Interviewer: The target is phosphorylated carbohydrates phosphatase from Dorea.

Target sequence: MLENKSDVEKNASEQKCCGKVLVQNMGGVILDIDGTVLDSMSIWQDAGVRYLASQQIEAEPGLAEKIYYMSIPEAALYMRTRYGLERSVEEISQGIKDVVREFYYYEAPLKAGVKEFLQKMSDRKIPVVAATASDEDHLEHAFTRLGVRQYFKHIFTCAQAGAGKQSPAVYHMAAGYLDRNPEELYVFEDALYAIRTAKLAGYHTVGVYDEESKEDQEMIREEADIYMESFKEADIFFK

Starting minibinder: MSEFRKELLALFNHSDNPAAFDRMMKRNPSDEELADLLEALAEAKKDEDPSLSRFKQSIADAIKEEMKQ

Co-folded model of the target and the binder:
């Protein structure tokens, strides 16, 4: 027996937050998914091009950039008009949805270190839920394929909340489900605007790197309570 | 951020379309990129809804006019 109880407790309590906040007891975790848990943002660079290829049409250079910010119906209308497609907007929309669904079902990988993080949360009986702007069905299948579905108590969507992440509504649904106050919960996000929403609403915030928000990384480091480039760095929560 | 940009971003914040707004906010596009988006949407709507098409184009034009200052 190399250490007494006092030394073990002292070592665990000596963990320090690099930056703005000390690591504290976690009452629960609310995880963003796309760009945080799943390396999935790349599908939005590819979906339109993949759809056109399935129709034996070569996309013009720059199509991906043009439609990246569009909803699927908007992209379908744009592509129908631009490429003279004979299908209805509804049929094209469904084709694009099918491309995106297949990506989540069969391809989207976990971000590095996520599975280990989720296991450690489970070991410590810290509840984890998802708060996502994307489709619940896609995540159910992706999480099952990746062997991590069991770690999530529930998946909350912005559609269910009736608002995007410029509103705290989806985080508040998660907090209500967990029966916790915001100050007991940690929101993990890769987007500056969502971090701001969660922080203003009283949640602890953890910023996670994603290439699609690379222009905001300096601000995310400054404004989030904790910053991680990957979940491999998550040991600060467990020591 | 100017009040003009705040109002501009609000045009894309639809409660029934949170995934697209999330992608937009995550990349934080320039005003020029937003004008280009509006022009693309105006072109797509030209035959189905000419009034909405002209509205989107007028906003894109206003953005470009603002950028000249």
């Amino acid at each position: 027996m190399l250490e007494n109880k006092s030394d073990v407790e002292k070592n665990a309590s000596e963990q320090k937050c690099c930056g703005k906040v000390l690591v504290q007891n976690m009452g629960g975790v609310i995880l963003d998914i796309d760009g945080t848990v799943l390396d999935s943002m790349s599908i939005w660079q590819d979906a339109g091009v993949r759809y056109l290829a399935s129709q034996q049409i070569e996309a013009e250079p720059g199509l991906a950039e043009k439609i990246y910010y569009m909803s699927i119906p908007e992209a379908a209308l744009y592509m129908r008009t631009r490429y003279g497609l004979e299908r209805s907007v509804e049929e094209i929309s469904q084709g694009i949805k099918d491309v995106v669904r297949e990506f989540y079902y069969y391809e989207a990988p976990l971000k590095a270190g996520v599975k280990e993080f989720l296991q450690k949360m489970s070991d410590r009986k810290i509840p984890v839920v998802a708060a996502t702007a994307s489709d619940e069905d896609h995540l159910e299948h992706a999480f099952t394929r990746l062997g991590v579905r069991q770690y999530f108590k529930h998946i909350f969507t912005c559609a269910q909340a009736g608002a995007g992440k410029q509103s705290p509504a989806v985080y508040h649904m998660a907090a209500g489900y967990l029966d916790r106050n915001p100050e007991e919960l940690y929101v993990f996000e890769d987007a500056l605007y969502a971090i701001r929403t969660a922080k203003l609403a009283g949640y602890h915030t953890v910023g996670v790197y994603d290439e699609e928000s690379k222009e905001d990384q300096e601000m995310i480091r400054e404004e989030a309570d904790i910053y991680m480039e990957s979940f491999k760095e998550a040991d600060i929560f467990f020591k | 951020m100017s009040e003009f940009r705040k109002e501009l971003l609000a045009l894309f914040n639809h409660s029934d379309n949170p995934a697209a707004f999330d992608r937009m906010m995550k990349r934080n596009p320039s005003d020029e990129e937003l004008a280009d988006l509006l022009e693309a949407l105006a072109e797509a709507k030209k035959d189905e809804d000419p009034s909405l098409s002209r509205f989107k184009q007028s906003i894109a034009d206003a953005i470009k006019e603002e950028m000249k200052q």

Designer: Every structure and every change in binding here is a prediction, not a measurement.

Interviewer: The first variant makes M24->L and L37->F in the binder. M24, on helix 2, rests against the target's Y69, and L37, on helix 3, against its M70. What happens?

Designer: Predicted binding is reduced, so the starting design remains the parent. L24 keeps the Y69 contact, F37 reaches both Y69 and M70, and binder N28 gains a hydrogen bond to target D216. These contacts don't explain the decline.

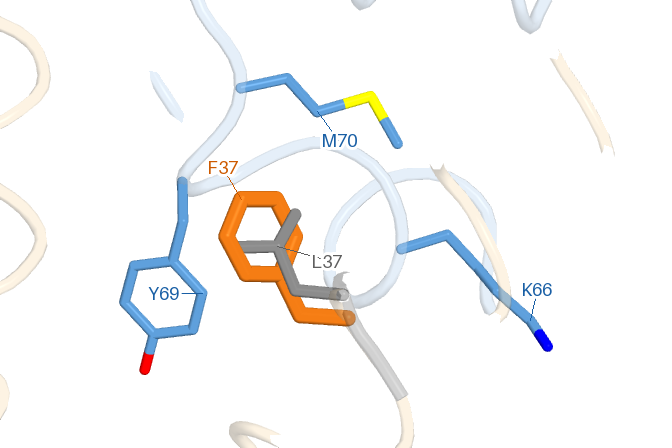
Binder mutation L37->F beside target K66, Y69 and M70, with the old side chain gray, the new one orange and target residues blue. Dashes in these pictures mark polar contacts in a single prediction; the discussion ignores those that don't recur across predictions.

Interviewer: What about A19->M with R23->M? Binder A19 grazes target A133. R23 lies against the target's M41, W44 and Y68 and hydrogen-bonds to the backbone of its Y68 and M70.

Designer: Predicted affinity falls sharply. M19 gains contacts with target D34, M41, W44, A133 and S134, but M23 keeps only W44. Methionine cannot replace arginine's hydrogen bonds, a likely cost, though crowding at position 19 could also contribute.

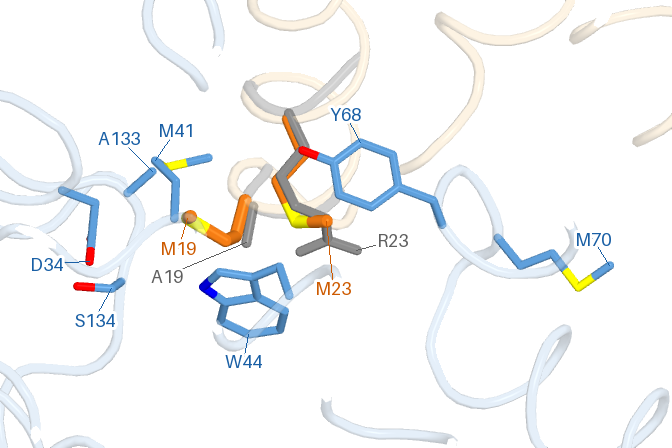
Binder mutations R23->M and A19->M among target residues including M41, W44, Y68 and A133.

Interviewer: Next are L37->M and E43->R, where the binder's leucine touches target M70 and its glutamate just brushes target T81.

Designer: This variant scores below the parent. M37 meets target Y69 and M70, R43 finds no stable partner, and binder A44 loses touch with target Y78. Either the more flexible methionine or the charge reversal could be responsible.

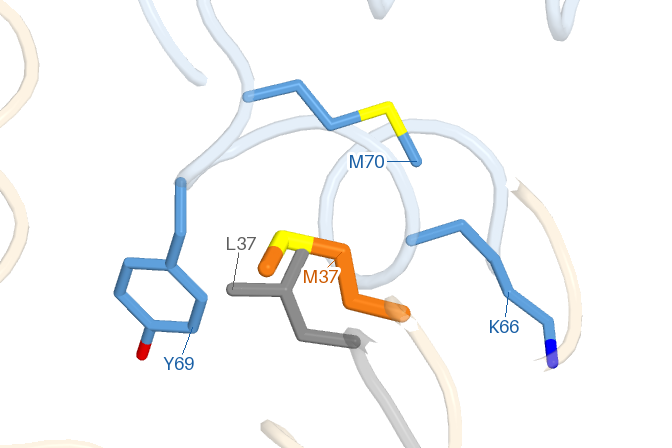
Binder mutation L37->M with target K66, Y69 and M70.

Interviewer: And D22->H with R23->L? Binder D22 touches target A133 and Y193 and hydrogen-bonds to the latter, while R23 has its bonds to the target backbone.

Designer: Predicted binding is greatly reduced. H22 preserves the aspartate's contacts, but L23 touches only target W44. New hydrogen bonds from binder R27 to target Y68 and binder E33 to target Y69 apparently don't compensate. Both variants lacking R23 fare badly, which suggests its reach and hydrogen bonding matter, although neither changes it alone.

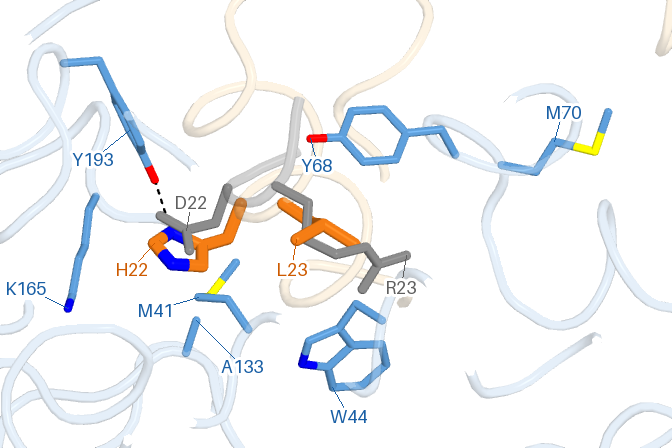
Binder mutations R23->L and D22->H with target residues including W44, Y68, A133 and Y193.

Interviewer: How about N13->L and L37->K? Binder N13, in a loop, hydrogen-bonds to target Q166, and L37 sits against target M70.

Designer: The pair is expected to hurt considerably. L13 has no lasting contact, and K37 touches target Y69 instead of M70. Contacts shift elsewhere too, including a new salt bridge from binder E3 to target R196. Losing N13's hydrogen bond and putting a charge beside a nonpolar patch are both plausible costs.

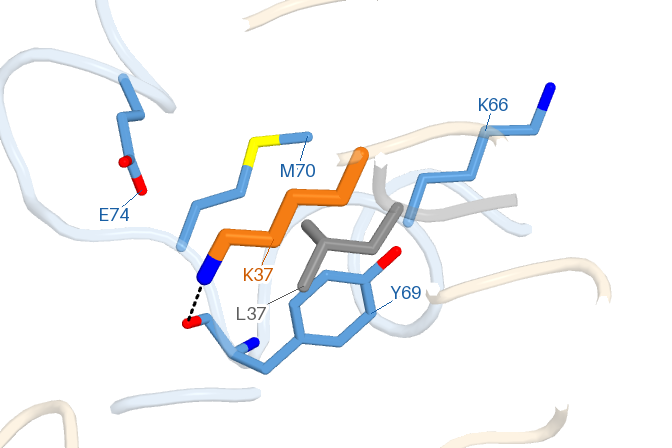
Binder mutation L37->K near target K66, Y69, M70 and E74.

Interviewer: Now take L37->F with K45->Y. On binder helix 3, L37 contacts target M70 and K45 leans on target L77.

Designer: Predicted affinity rises, and this variant becomes the parent. F37 spans target Y69 and M70, while Y45 stays against L77. Binder F21 also reaches target Y193, and binder N28 hydrogen-bonds to target D216. Aromatic rings may cover these nonpolar surfaces better. Since F37 also appears in the lower-scoring first variant, Y45 may be important, but it is never tested alone.

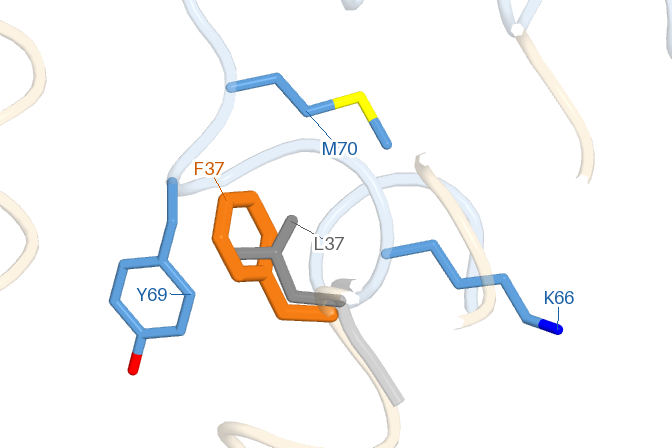
Binder mutation L37->F alongside target K66, Y69 and M70.

Interviewer: From that parent, what do K26->G and F37->Y do? Binder K26 forms salt bridges with target D32 and D190, hydrogen-bonds to the backbone of D34, and touches M41 and A191. F37 covers target Y69 and M70.

Designer: They are expected to reduce affinity substantially. Y37 keeps the same partners, whereas G26 only skims the target. The likeliest cause is removing a positive charge from an acidic pocket, and glycine may also destabilize helix 2. An effect of the tyrosine hydroxyl can't be excluded.

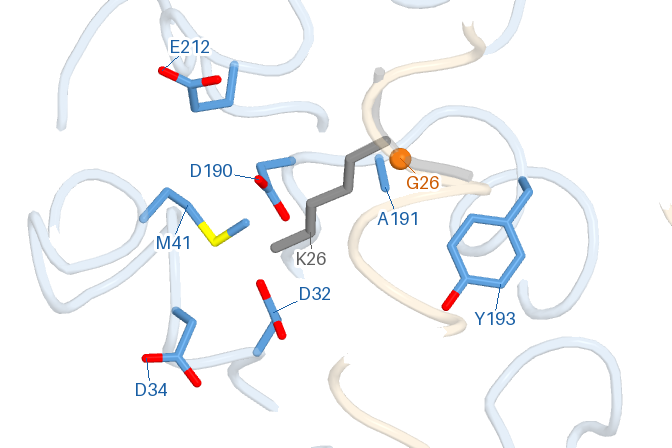
Binder mutation K26->G amid target residues including D32, D34, D190 and E212.

Interviewer: What of N17->S and N28->S, both in binder loops? N17 touches target S71, and N28 lies against target D216 and hydrogen-bonds to it.

Designer: Predicted binding is essentially unchanged, so the parent stays. S17 only brushes S71, but S28 retains the bond to D216, suggesting a smaller polar group suffices there. Binder K26 loses its salt bridge to target D32, so that particular link may be dispensable.

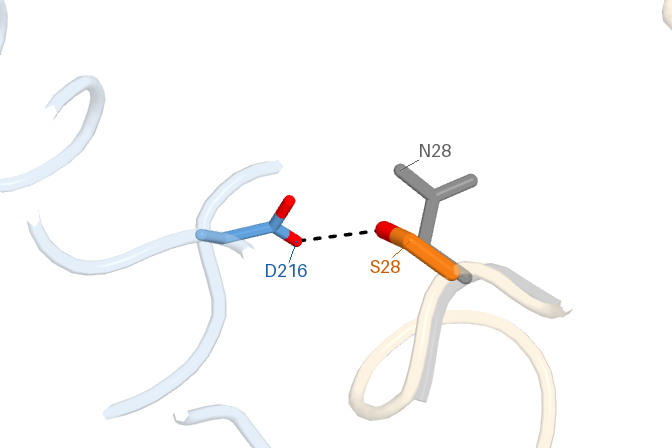
Binder mutation N28->S next to target D216.

Interviewer: Then come F21->Q and D22->L. Binder F21 contacts target Q166 and Y193, while D22 touches target A133 and hydrogen-bonds to Y193.

Designer: That variant scores far below the parent. Q21 hydrogen-bonds to Q166 and L22 still touches A133, but neither holds Y193, and binder K26 again loses its bridge to target D32. Releasing Y193 may be the main cost, though either mutation could account for it.

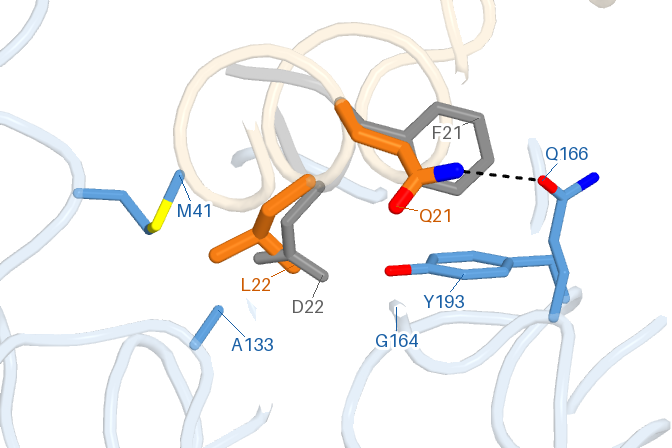
Binder mutations D22->L and F21->Q with target residues including A133, Q166 and Y193.

Interviewer: How does M24->L do alongside I59->L? Binder M24 touches target Y69, and I59, on helix 4, has no consistent target contact.

Designer: Predicted binding is improved, and both mutations pass into the new parent. L24 still meets Y69, L59 remains without a target partner, and binder F21 loses contact with target Y193. The contacts offer no explanation for the gain. M24->L also occurs in the first variant, so its effect may depend on context, or L59 may help the binder's own packing.

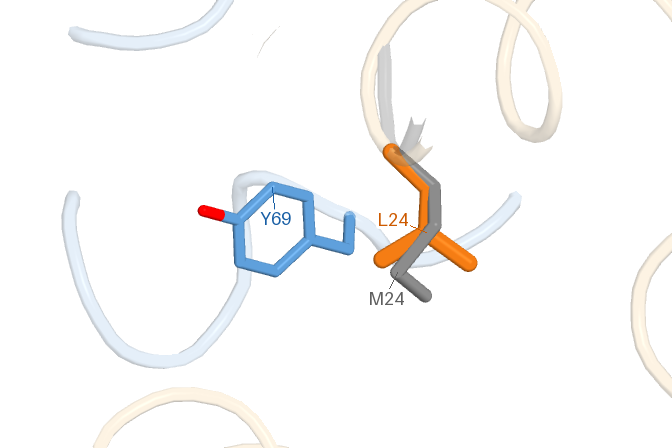
Binder mutation M24->L beside target Y69.

Interviewer: What about F12->L with A19->S? Binder F12, on helix 1, makes no regular contact with the target, and A19 grazes target A133.

Designer: The variant scores about level with the parent and isn't kept. L12 has no target partner either, and S19 lightly touches target W44 and A133. Serine is probably small enough to fit without adding much.

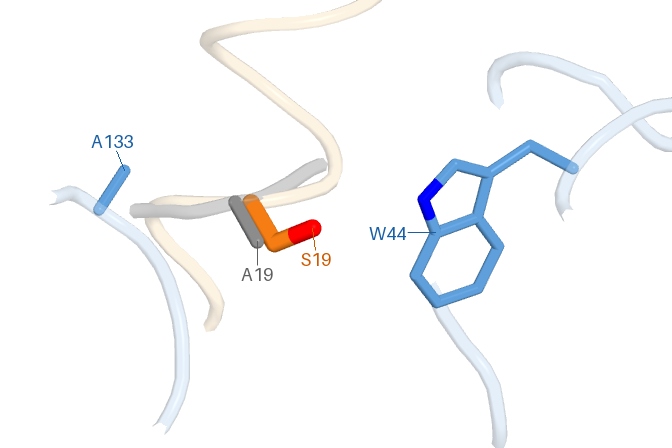
Binder mutation A19->S near target W44 and A133.

Interviewer: And F21->Y with R54->E? Binder F21 now rests on target Q166 alone, and R54, on helix 4, has no persistent target contact.

Designer: Predicted affinity holds about steady, and the parent is retained. Y21 keeps Q166, and E54 doesn't engage the target. Preserving the aromatic ring may be enough at position 21.

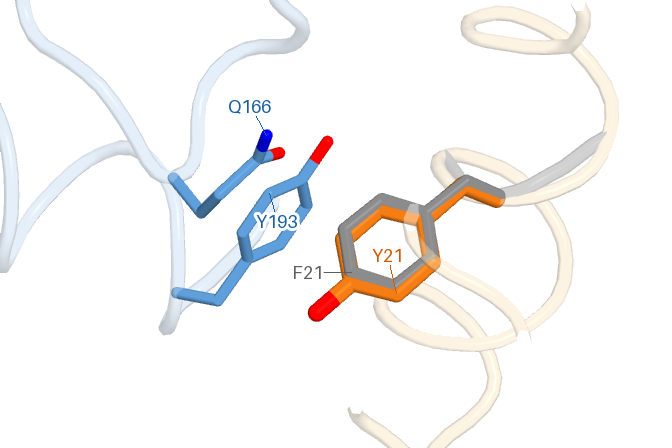
Binder mutation F21->Y with target Q166 and Y193.

Interviewer: Next, N17->P and F55->L. In this parent, binder N17 only brushes target S71, and F55, on helix 4, has no settled target contact.

Designer: Together they are expected to hurt. P17 sits more closely against S71 and L55 gains no partner, while binder D16 ends up near target E74. Repulsion between those acids could contribute, as could a stiffer loop or poorer packing within the binder.

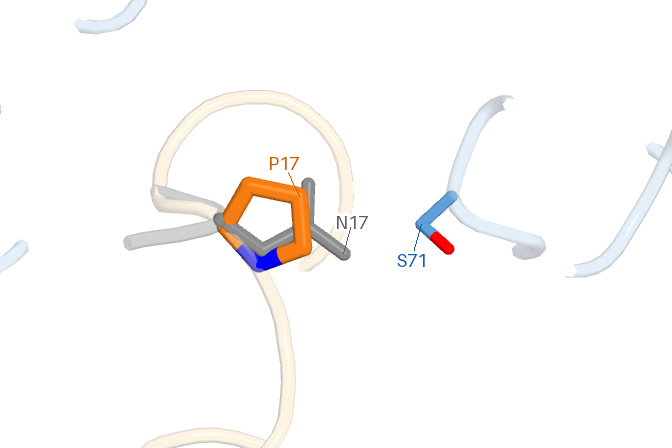
Binder mutation N17->P beside target S71.

Interviewer: What happens with L24->W and F37->R? Both binder residues touch target Y69, and F37 also covers target M70.

Designer: Predicted affinity falls steeply. Both new side chains touch Y69 and hydrogen-bond to its backbone, and R37 forms a salt bridge with target E74. However, position 37 gives up M70, and binder E43 loses the contact with target Y78 and the salt bridge to target R82 that it has in the parent. The added bulk and charge may shift helix 3, costing more than the new bonds return.

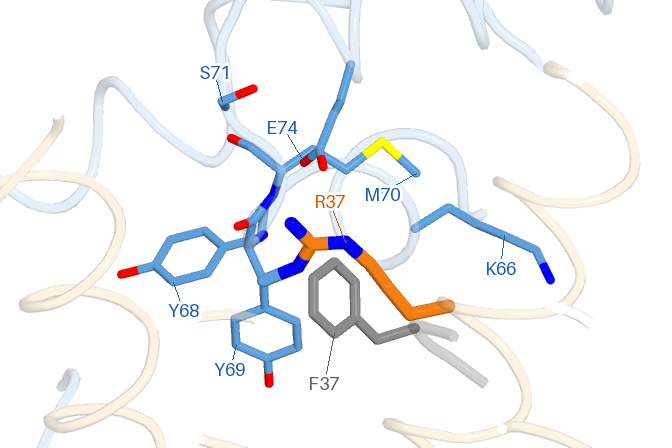
Binder mutation F37->R among target residues including Y69, M70 and E74.

Interviewer: How about A19->S with K64->R? Binder A19 lightly touches target A133, and K64, on helix 4, has no stable target partner.

Designer: Predicted binding is about unchanged, so the parent stands. S19 again skims target W44 and A133, and R64 picks up no lasting contact. This supports the idea that serine is simply tolerated at position 19.

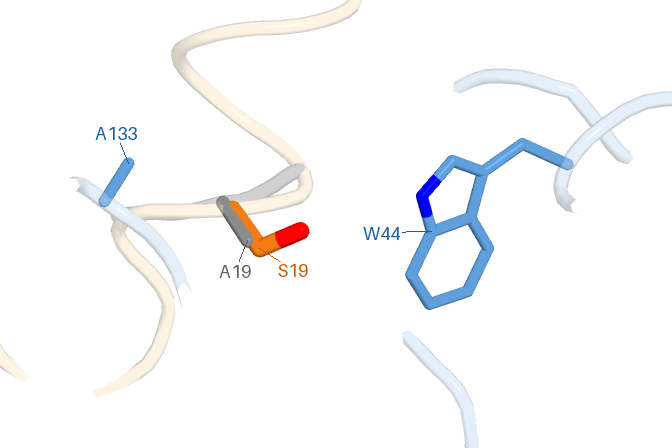
Binder mutation A19->S alongside target W44 and A133.

Interviewer: Which design is best overall?

Designer: The one carrying M24->L, L37->F, K45->Y and I59->L. It scores above the starting design, and its interface is predicted with confidence.

Its sequence: MSEFRKELLALFNHSDNPAAFDRLMKRNPSDEELADFLEALAEAYKDEDPSLSRFKQSLADAIKEEMKQ

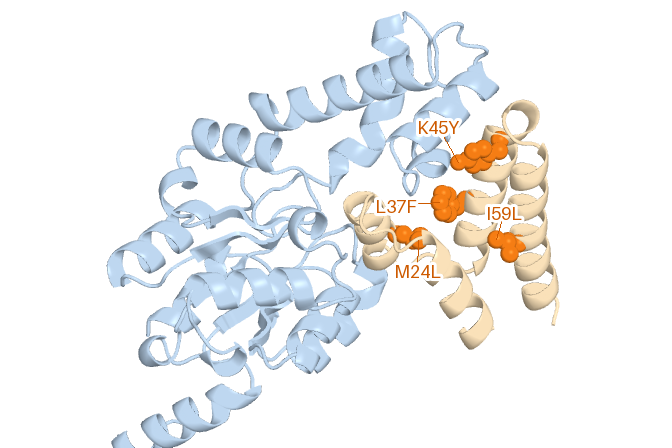
The whole final complex, with the target pale blue, the binder pale orange and side chains that differ from the start as orange spheres.

Interviewer: So what does this target want from a binder?

Designer: The mutations come in pairs, so individual roles are inferred. On binder helix 2, the predictions favor long, positive side chains: R23 to reach the target backbone at Y68 and M70, and K26 to enter the acidic pocket around target D190. They also favor a hydrogen-bonding residue at 22 for target Y193, an aromatic ring at 21 against target Q166, and a small residue at 19. A moderately sized nonpolar residue at 24 suits target Y69, and asparagine or serine at loop position 28 can bond to target D216.

On binder helix 3, they favor nonpolar coverage, with F37 over target Y69 and M70 together with Y45 against target L77, while E43 pairs with target R82. They argue against stripping away R23 or K26, giving up the hydrogen bond to target Y193, or placing a positive charge at binder position 37. In these variants, extra contacts elsewhere don't make up for such changes.